Student: What is the starting design, and how does it sit on its target?

The target, a Parabacteroides protein of the lanthionine synthetase LanC family, is: MERMKTFSFEQKMVHHLILKSPLIEDLGLFHGKMGIALFFFEYGRSTGCDVYTDIAEELLDDIWALIHTELSFRFDSGLSGIGWGIEYLLQNCFISGDGNEVCEEMDRVIMQTDLCRLDDLRLDTGLEGIFYYVSARMQGAASQKNPLPFDRRYREDLHHINSFFDMDDLDAFYNRYPVSVSPFLSSALLTEETFVSASLGLKDGLSGFLLKQQIQRL

The starting design, a 68-residue minibinder, is: MSRDEEIKEAADEIIIEFFKEYYPDIDDKVLDKIFDGGSSSRPPNSKYWDQLEKSYDRLLRAMARESE

Structure prediction before any mutation:
Amino acid sequence: MERMKTFSFEQKMVHHLILKSPLIEDLGLFHGKMGIALFFFEYGRSTGCDVYTDIAEELLDDIWALIHTELSFRFDSGLSGIGWGIEYLLQNCFISGDGNEVCEEMDRVIMQTDLCRLDDLRLDTGLEGIFYYVSARMQGAASQKNPLPFDRRYREDLHHINSFFDMDDLDAFYNRYPVSVSPFLSSALLTEETFVSASLGLKDGLSGFLLKQQIQRL
Amino acid sequence: MSRDEEIKEAADEIIIEFFKEYYPDIDDKVLDKIFDGGSSSRPPNSKYWDQLEKSYDRLLRAMARESE
Repeated sequence: MERMKTFSFEQKMVHHLILKSPLIEDLGLFHGKMGIALFFFEYGRSTGCDVYTDIAEELLDDIWALIHTELSFRFDSGLSGIGWGIEYLLQNCFISGDGNEVCEEMDRVIMQTDLCRLDDLRLDTGLEGIFYYVSARMQGAASQKNPLPFDRRYREDLHHINSFFDMDDLDAFYNRYPVSVSPFLSSALLTEETFVSASLGLKDGLSGFLLKQQIQRL
Repeated sequence: MSRDEEIKEAADEIIIEFFKEYYPDIDDKVLDKIFDGGSSSRPPNSKYWDQLEKSYDRLLRAMARESE
């Protein structure tokens, strides 16, 4: 029997994600369930298809079932990236909830980091990722009319080490560390021949490639 | 053959290849029973089995919506 149905390149990549995303163990933003969930929430909204939204919600349920405070603070695979993803979802109205309540434990763990002694400045593993997390959390709390997270001592340390951070005018800090996936998306090119071997995540993977194509279509 | 049957056959072919990636020695008769709802044919001690079945259901639902 000859098949009448053929799938576009985009559809093939989405089908690949559907099949493999429940199996991935990484919970994080760049290479795991959180980043993939962000893609499926956006894709479900863009297409109006609740199948994609259902997949995203289950990925989020898996994250909640498995997240714990001994997970690393790292942005790529750990608590700061997961928390950033939660704020992204709250601020774009994909999920509802009180950001201060949902992120209370993550805020506590992040505040245990001694900002003035942390030598790792990188996005994936260090200070740059923390700055993205802090920016997203503060914007989220402000938008919900909640008390701003992070205590005064932590904010003083932020002001000392980051020239964009100023409690008298946070606009520069928010503009430098926006609640947007665009800064994280790769320029990597995927083709019909290469996508099956690609990773699934937001950074350098299928989710990021597909999400970038969606943004460019607008 | 109807359009719905053609979509299901396309999805079945893709998911069978996917299941064989994780269970390369699985008997084709066992696979056929799984897709017909025969739970007694499931591989023992597979931590991915429920997730693979869930993946199949979602693939079918997605392909059906994409065809409409």

Tutor: All the structures and outcomes here come from a computer model, and none is measured. The binder uses its first and third helices. From helix 1, Phe18 and Tyr22 rest against target Leu23, with Phe18 also reaching Leu19. From helix 3, Leu59 and Met63 meet target His15, while Arg58, Arg61 and Arg65 form salt bridges with target Glu58, Asp54 and Asp50, respectively.

Student: Each candidate is built on the running best and compared with it. What does R61N do?

Tutor: Predicted binding is essentially unchanged, so the starting design stays. In helix 3, asparagine keeps the arginine's contact with target Val51 but loses the salt bridge to Asp54, which suggests that this charge pair is dispensable.

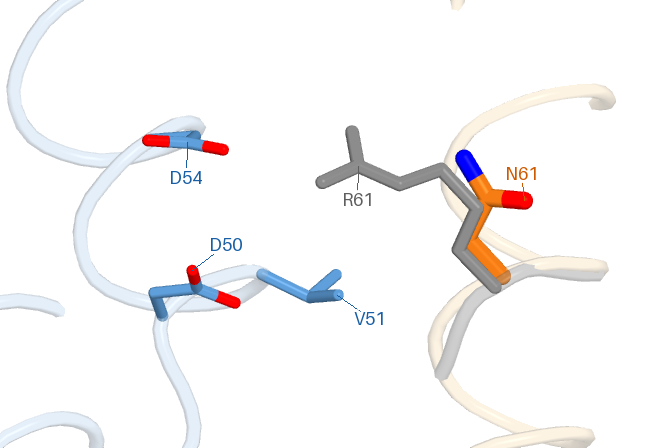
R61N near target Val51 and Asp54, with the old side chain gray, the new one orange and target residues blue. Each close-up shows one of several predicted models, with close polar atoms joined by dashes; only those that persist from model to model count as bonds in the text.

Student: What about K54R/R61K/A62F/E66Y?

Tutor: This candidate underperforms badly in silico and is dropped. The model cannot place it reliably. In helix 3, Glu66 originally hydrogen-bonds to target His15 and Tyr52, and Ala62 just grazes Ile18, Val51 and Tyr52. Two aromatic rings may crowd that area, but the four mutations cannot be separated.

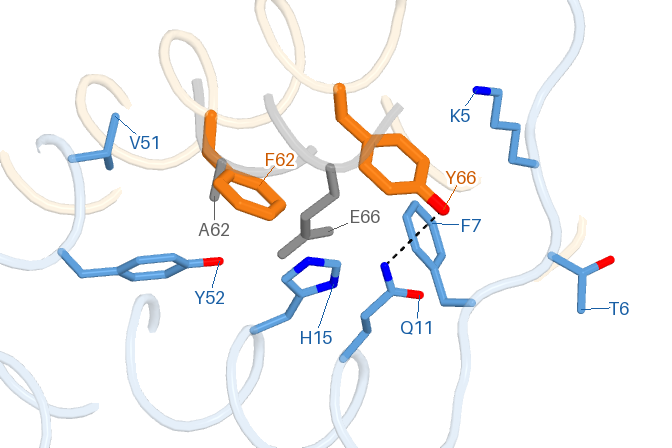
E66Y and A62F near target His15, Val51 and Tyr52.

Student: And Q51Y?

Tutor: It is expected to be a weaker binder, so glutamine stays. Both side chains lie against target Pro22 and Leu23 from helix 3, so the contacts do not explain the drop.

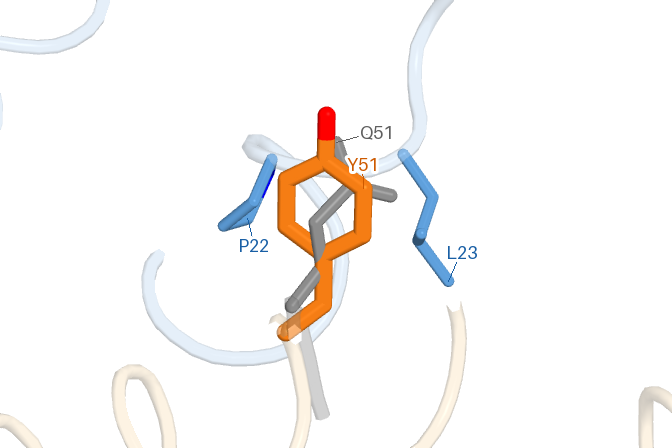
Q51Y beside target Pro22 and Leu23.

Student: How does E9M/E13D/Q51V/A62H fare?

Tutor: Predicted binding is sharply reduced, and the set is discarded. No dependable pose emerges. In the running best, Glu9 and Glu13 of helix 1 engage target Arg3 through a backbone hydrogen bond and a salt bridge, respectively. Shortening Glu13 could matter, as could enlarging Ala62, but neither is tested alone.

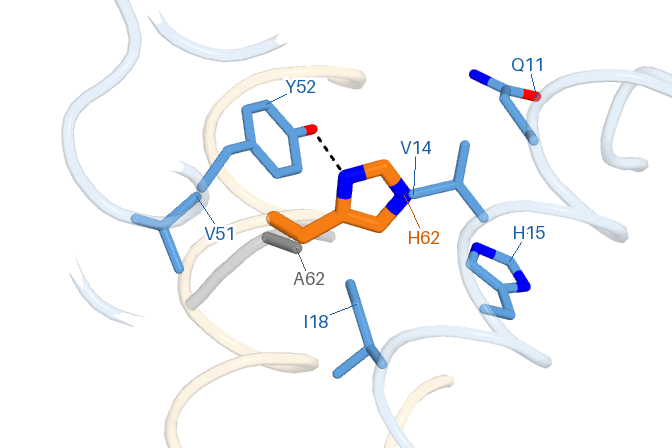
A62H near target Ile18, Val51 and Tyr52.

Student: What happens with S67Q?

Tutor: It outperforms the starting design in silico and becomes the running best. Near the end of helix 3, serine only brushes target Lys5. The longer glutamine lies against Met4, Lys5 and Phe7 and hydrogen-bonds to the Lys5 backbone, plausibly securing the target's N-terminal loop. The binder's Arg3 also gains contacts with that loop.

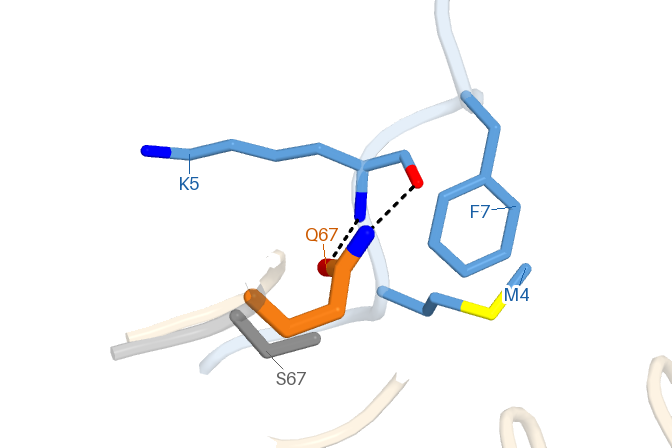
S67Q with target Met4, Lys5 and Phe7.

Student: What comes of I14E?

Tutor: Predicted binding holds about level, and the mutation is not kept. Ile14 in helix 1 rests on target Leu19, whereas glutamate hardly reaches it, and binder Ala62 loses contact with target Tyr52. Those contacts seem to contribute little.

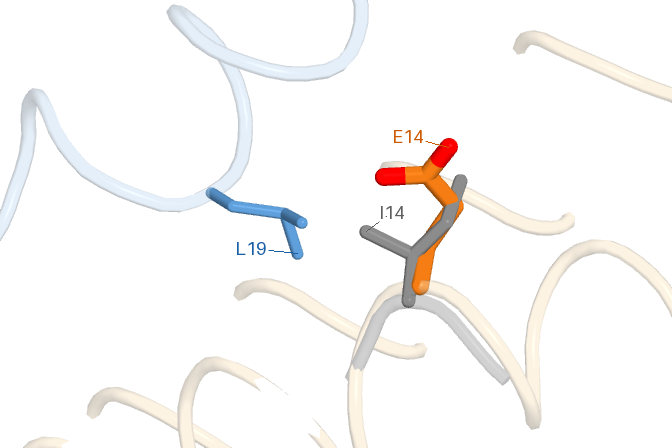
I14E beside target Leu19.

Student: And R3V in the binder?

Tutor: It performs about the same in silico, so arginine remains. From the start of helix 1, it contacts target Glu2, Arg3 and Met4, forming a salt bridge with Glu2. Valine touches only target Arg3, so that bridge also appears optional.

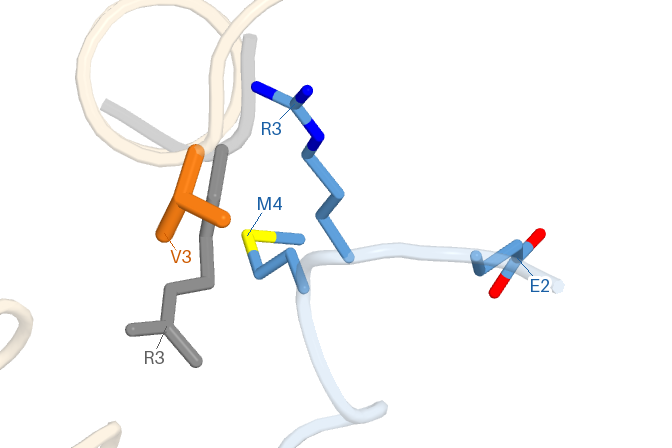
Binder R3V near target Glu2, Arg3 and Met4.

Student: What does M1E/R58Y/L59M/M63G do?

Tutor: This is expected to be a much weaker binder and is set aside. Its placement is uncertain. Three mutations alter the contact face of helix 3, where Arg58 pairs with target Glu58, Leu59 covers His15 and Leu19, and Met63 covers Phe7 and His15. Tyrosine removes a charge and glycine a whole side chain, though their individual costs are unknown.

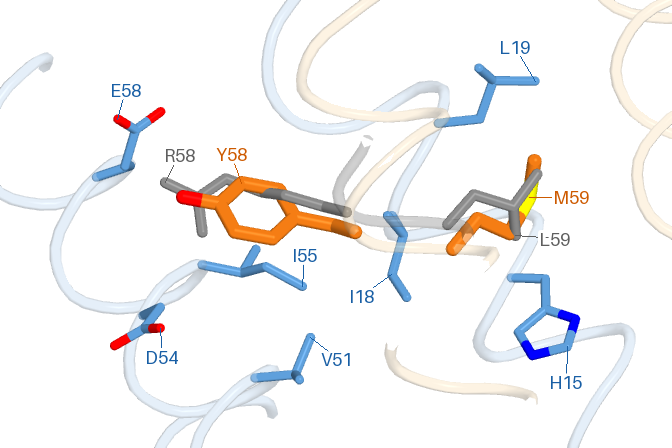
R58Y and L59M near target His15, Leu19, Ile55 and Glu58.

Student: How about R3Q/I14R/Y56N/R58N?

Tutor: It underperforms by a wide margin in silico, leaving the running best in place. The binder shifts, its new Gln3 and Arg14 make no lasting contact, and its Glu6 and Ile7 leave target Met4. Asn58 offers target Glu58 a hydrogen bond in place of a salt bridge. Both sets that replace Arg58 fare poorly, which hints at its value without isolating it.

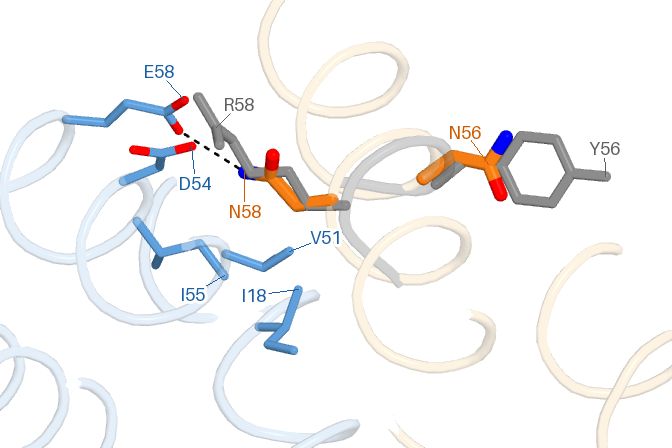
R58N and Y56N near target Asp54, Ile55 and Glu58.

Student: What is the effect of M63R?

Tutor: Predicted binding is greatly reduced, so methionine stays. The model finds no convincing arrangement for this candidate. Met63 normally nestles against target Phe7 and His15, and a likely explanation is that this aromatic patch suits a flexible, nonpolar side chain better than a charged one.

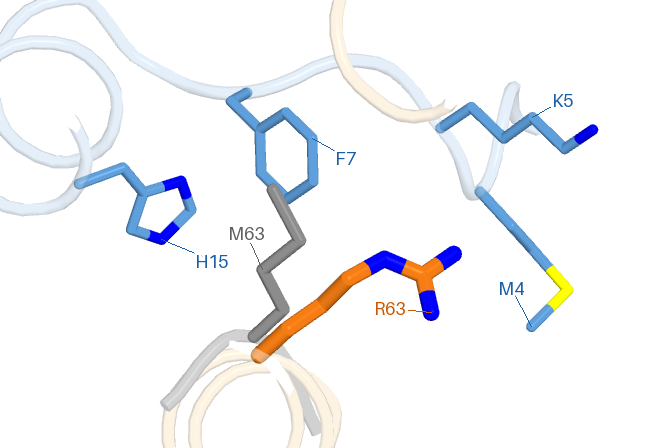
M63R near target Phe7 and His15.

Student: And R65H?

Tutor: It is expected to bind about as well and is not adopted. Late in helix 3, histidine keeps the contact with target Cys49 but gives up arginine's hydrogen bond to the Gly48 backbone and its salt bridge to Asp50. A few contacts shift elsewhere too. Arginine's polar interactions here seem unnecessary.

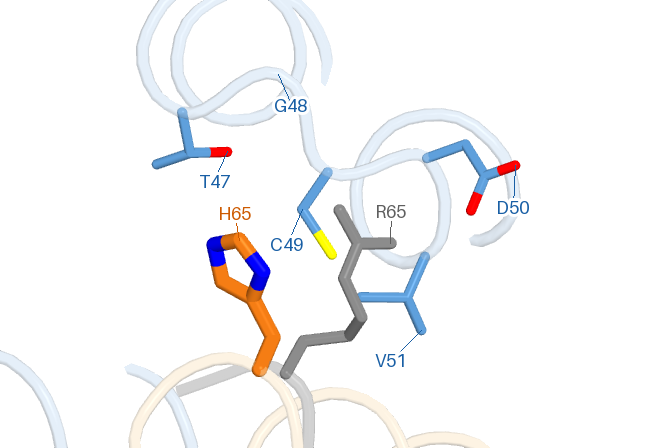
R65H near target Gly48, Cys49 and Asp50.

Student: What does A10V bring?

Tutor: Predicted binding is improved, and valine joins Gln67 in the running best. By this stage, Ala10 in helix 1 rests only on target Met4. Valine's two extra methyl groups let it reach Phe7 as well, probably filling out a hydrophobic cluster.

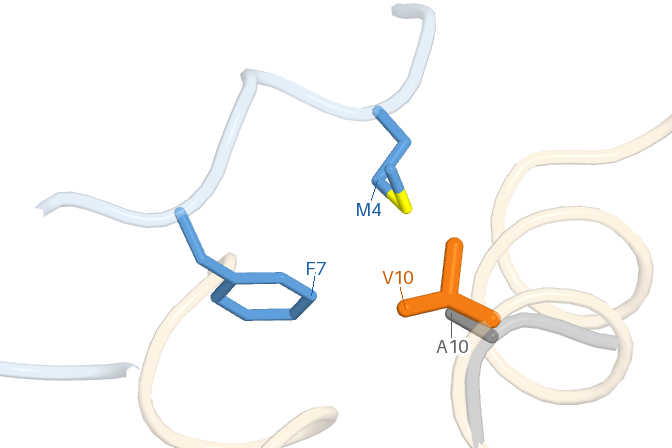
A10V with target Met4 and Phe7.

Student: How does E6K do?

Tutor: It underperforms in silico, so glutamate is retained. Glu6 in helix 1 forms a salt bridge with target Arg3 and a hydrogen bond to the Met4 backbone. Lysine still leans on Met4 but loses both bonds, and its positive charge may repel the target's arginine.

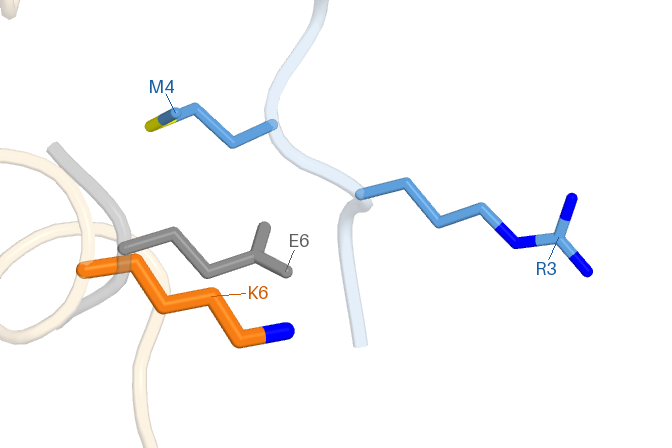
E6K near target Arg3 and Met4.

Student: What about S2T/I15A/I16R/R65F?

Tutor: This candidate is expected to be a stronger binder, and all four mutations are carried forward. Phe65 trades arginine's polar bonds for packing against target Thr47, while keeping Cys49, and binder Arg58 gains contact with target Val51. Thr2 skims target Met1, Ala15 gives up isoleucine's contact with Leu19, and position 16 stays off the interface. The aromatic ring is a plausible contributor, but the gain belongs to the set.

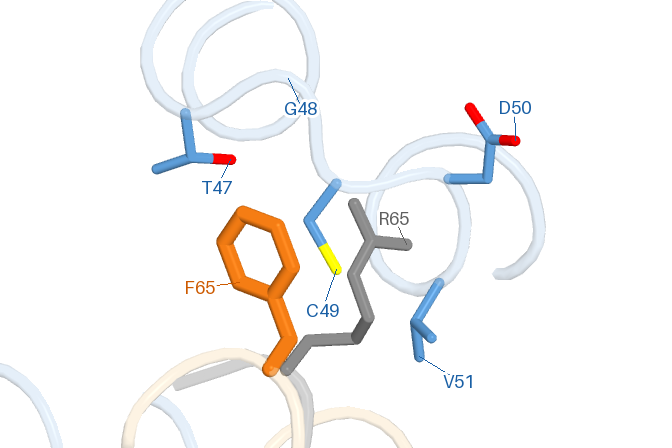
R65F near target Thr47, Cys49 and Asp50.

Student: And M63K?

Tutor: Predicted binding is steeply reduced, and the mutation is rejected. Lysine still contacts target Phe7 and His15, although binder Arg3 loses its hold on target Glu2 and Met4. Together with M63R, this suggests that the patch tolerates positive charge poorly, even when the side chain fits.

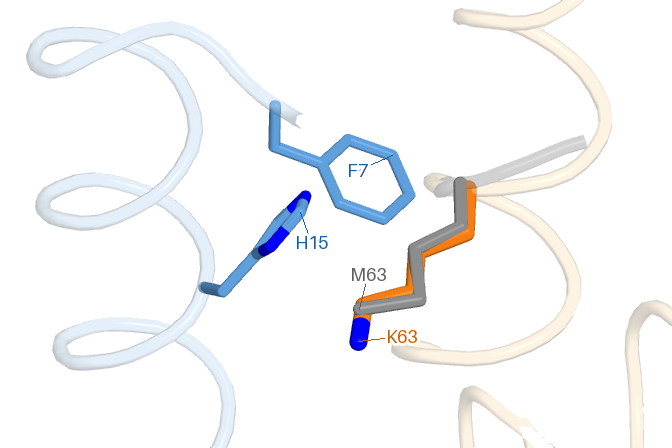
M63K beside target Phe7 and His15.

Student: Which design comes out best overall?

Tutor: The one carrying S2T/A10V/I15A/I16R/R65F/S67Q. It far outperforms the start in silico, and its interface is modelled with confidence.

Its sequence is: MTRDEEIKEVADEIAREFFKEYYPDIDDKVLDKIFDGGSSSRPPNSKYWDQLEKSYDRLLRAMAFEQE

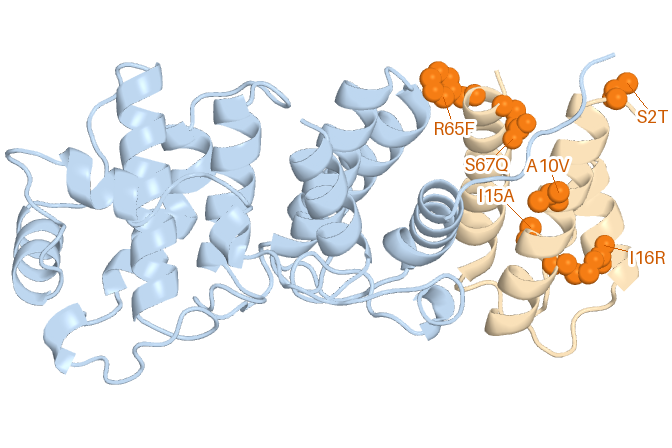
The final complex, with the target pale blue, the binder pale orange and side chains that differ from the start as orange spheres.

Student: So what does this target want from a binder?

Tutor: The predictions favor close engagement of its N-terminal loop. On the binder, that means an uncharged, hydrophobic Met63 against target Phe7 and His15, a compact Val10 against Met4 and Phe7, a Gln67 long enough to hydrogen-bond to the Lys5 backbone, and an acidic Glu6 facing target Arg3.

Further along, the modelled interface has binder Phe18, Tyr22, Tyr48 and Leu59 covering the patch around target Leu19 and Leu23. Binder Arg58 pairs with target Glu58, and binder Glu66 hydrogen-bonds to His15 and Tyr52, although none of these binder positions is tested alone. The salt bridges from binder positions 3, 61 and 65 look expendable, and phenylalanine at 65 is accommodated.

The predictions argue against positive charge at binder positions 63 and 6, and against tyrosine at 51. Enlarging Ala62 or replacing Arg58 also calls for caution, though that evidence comes only from combined mutations.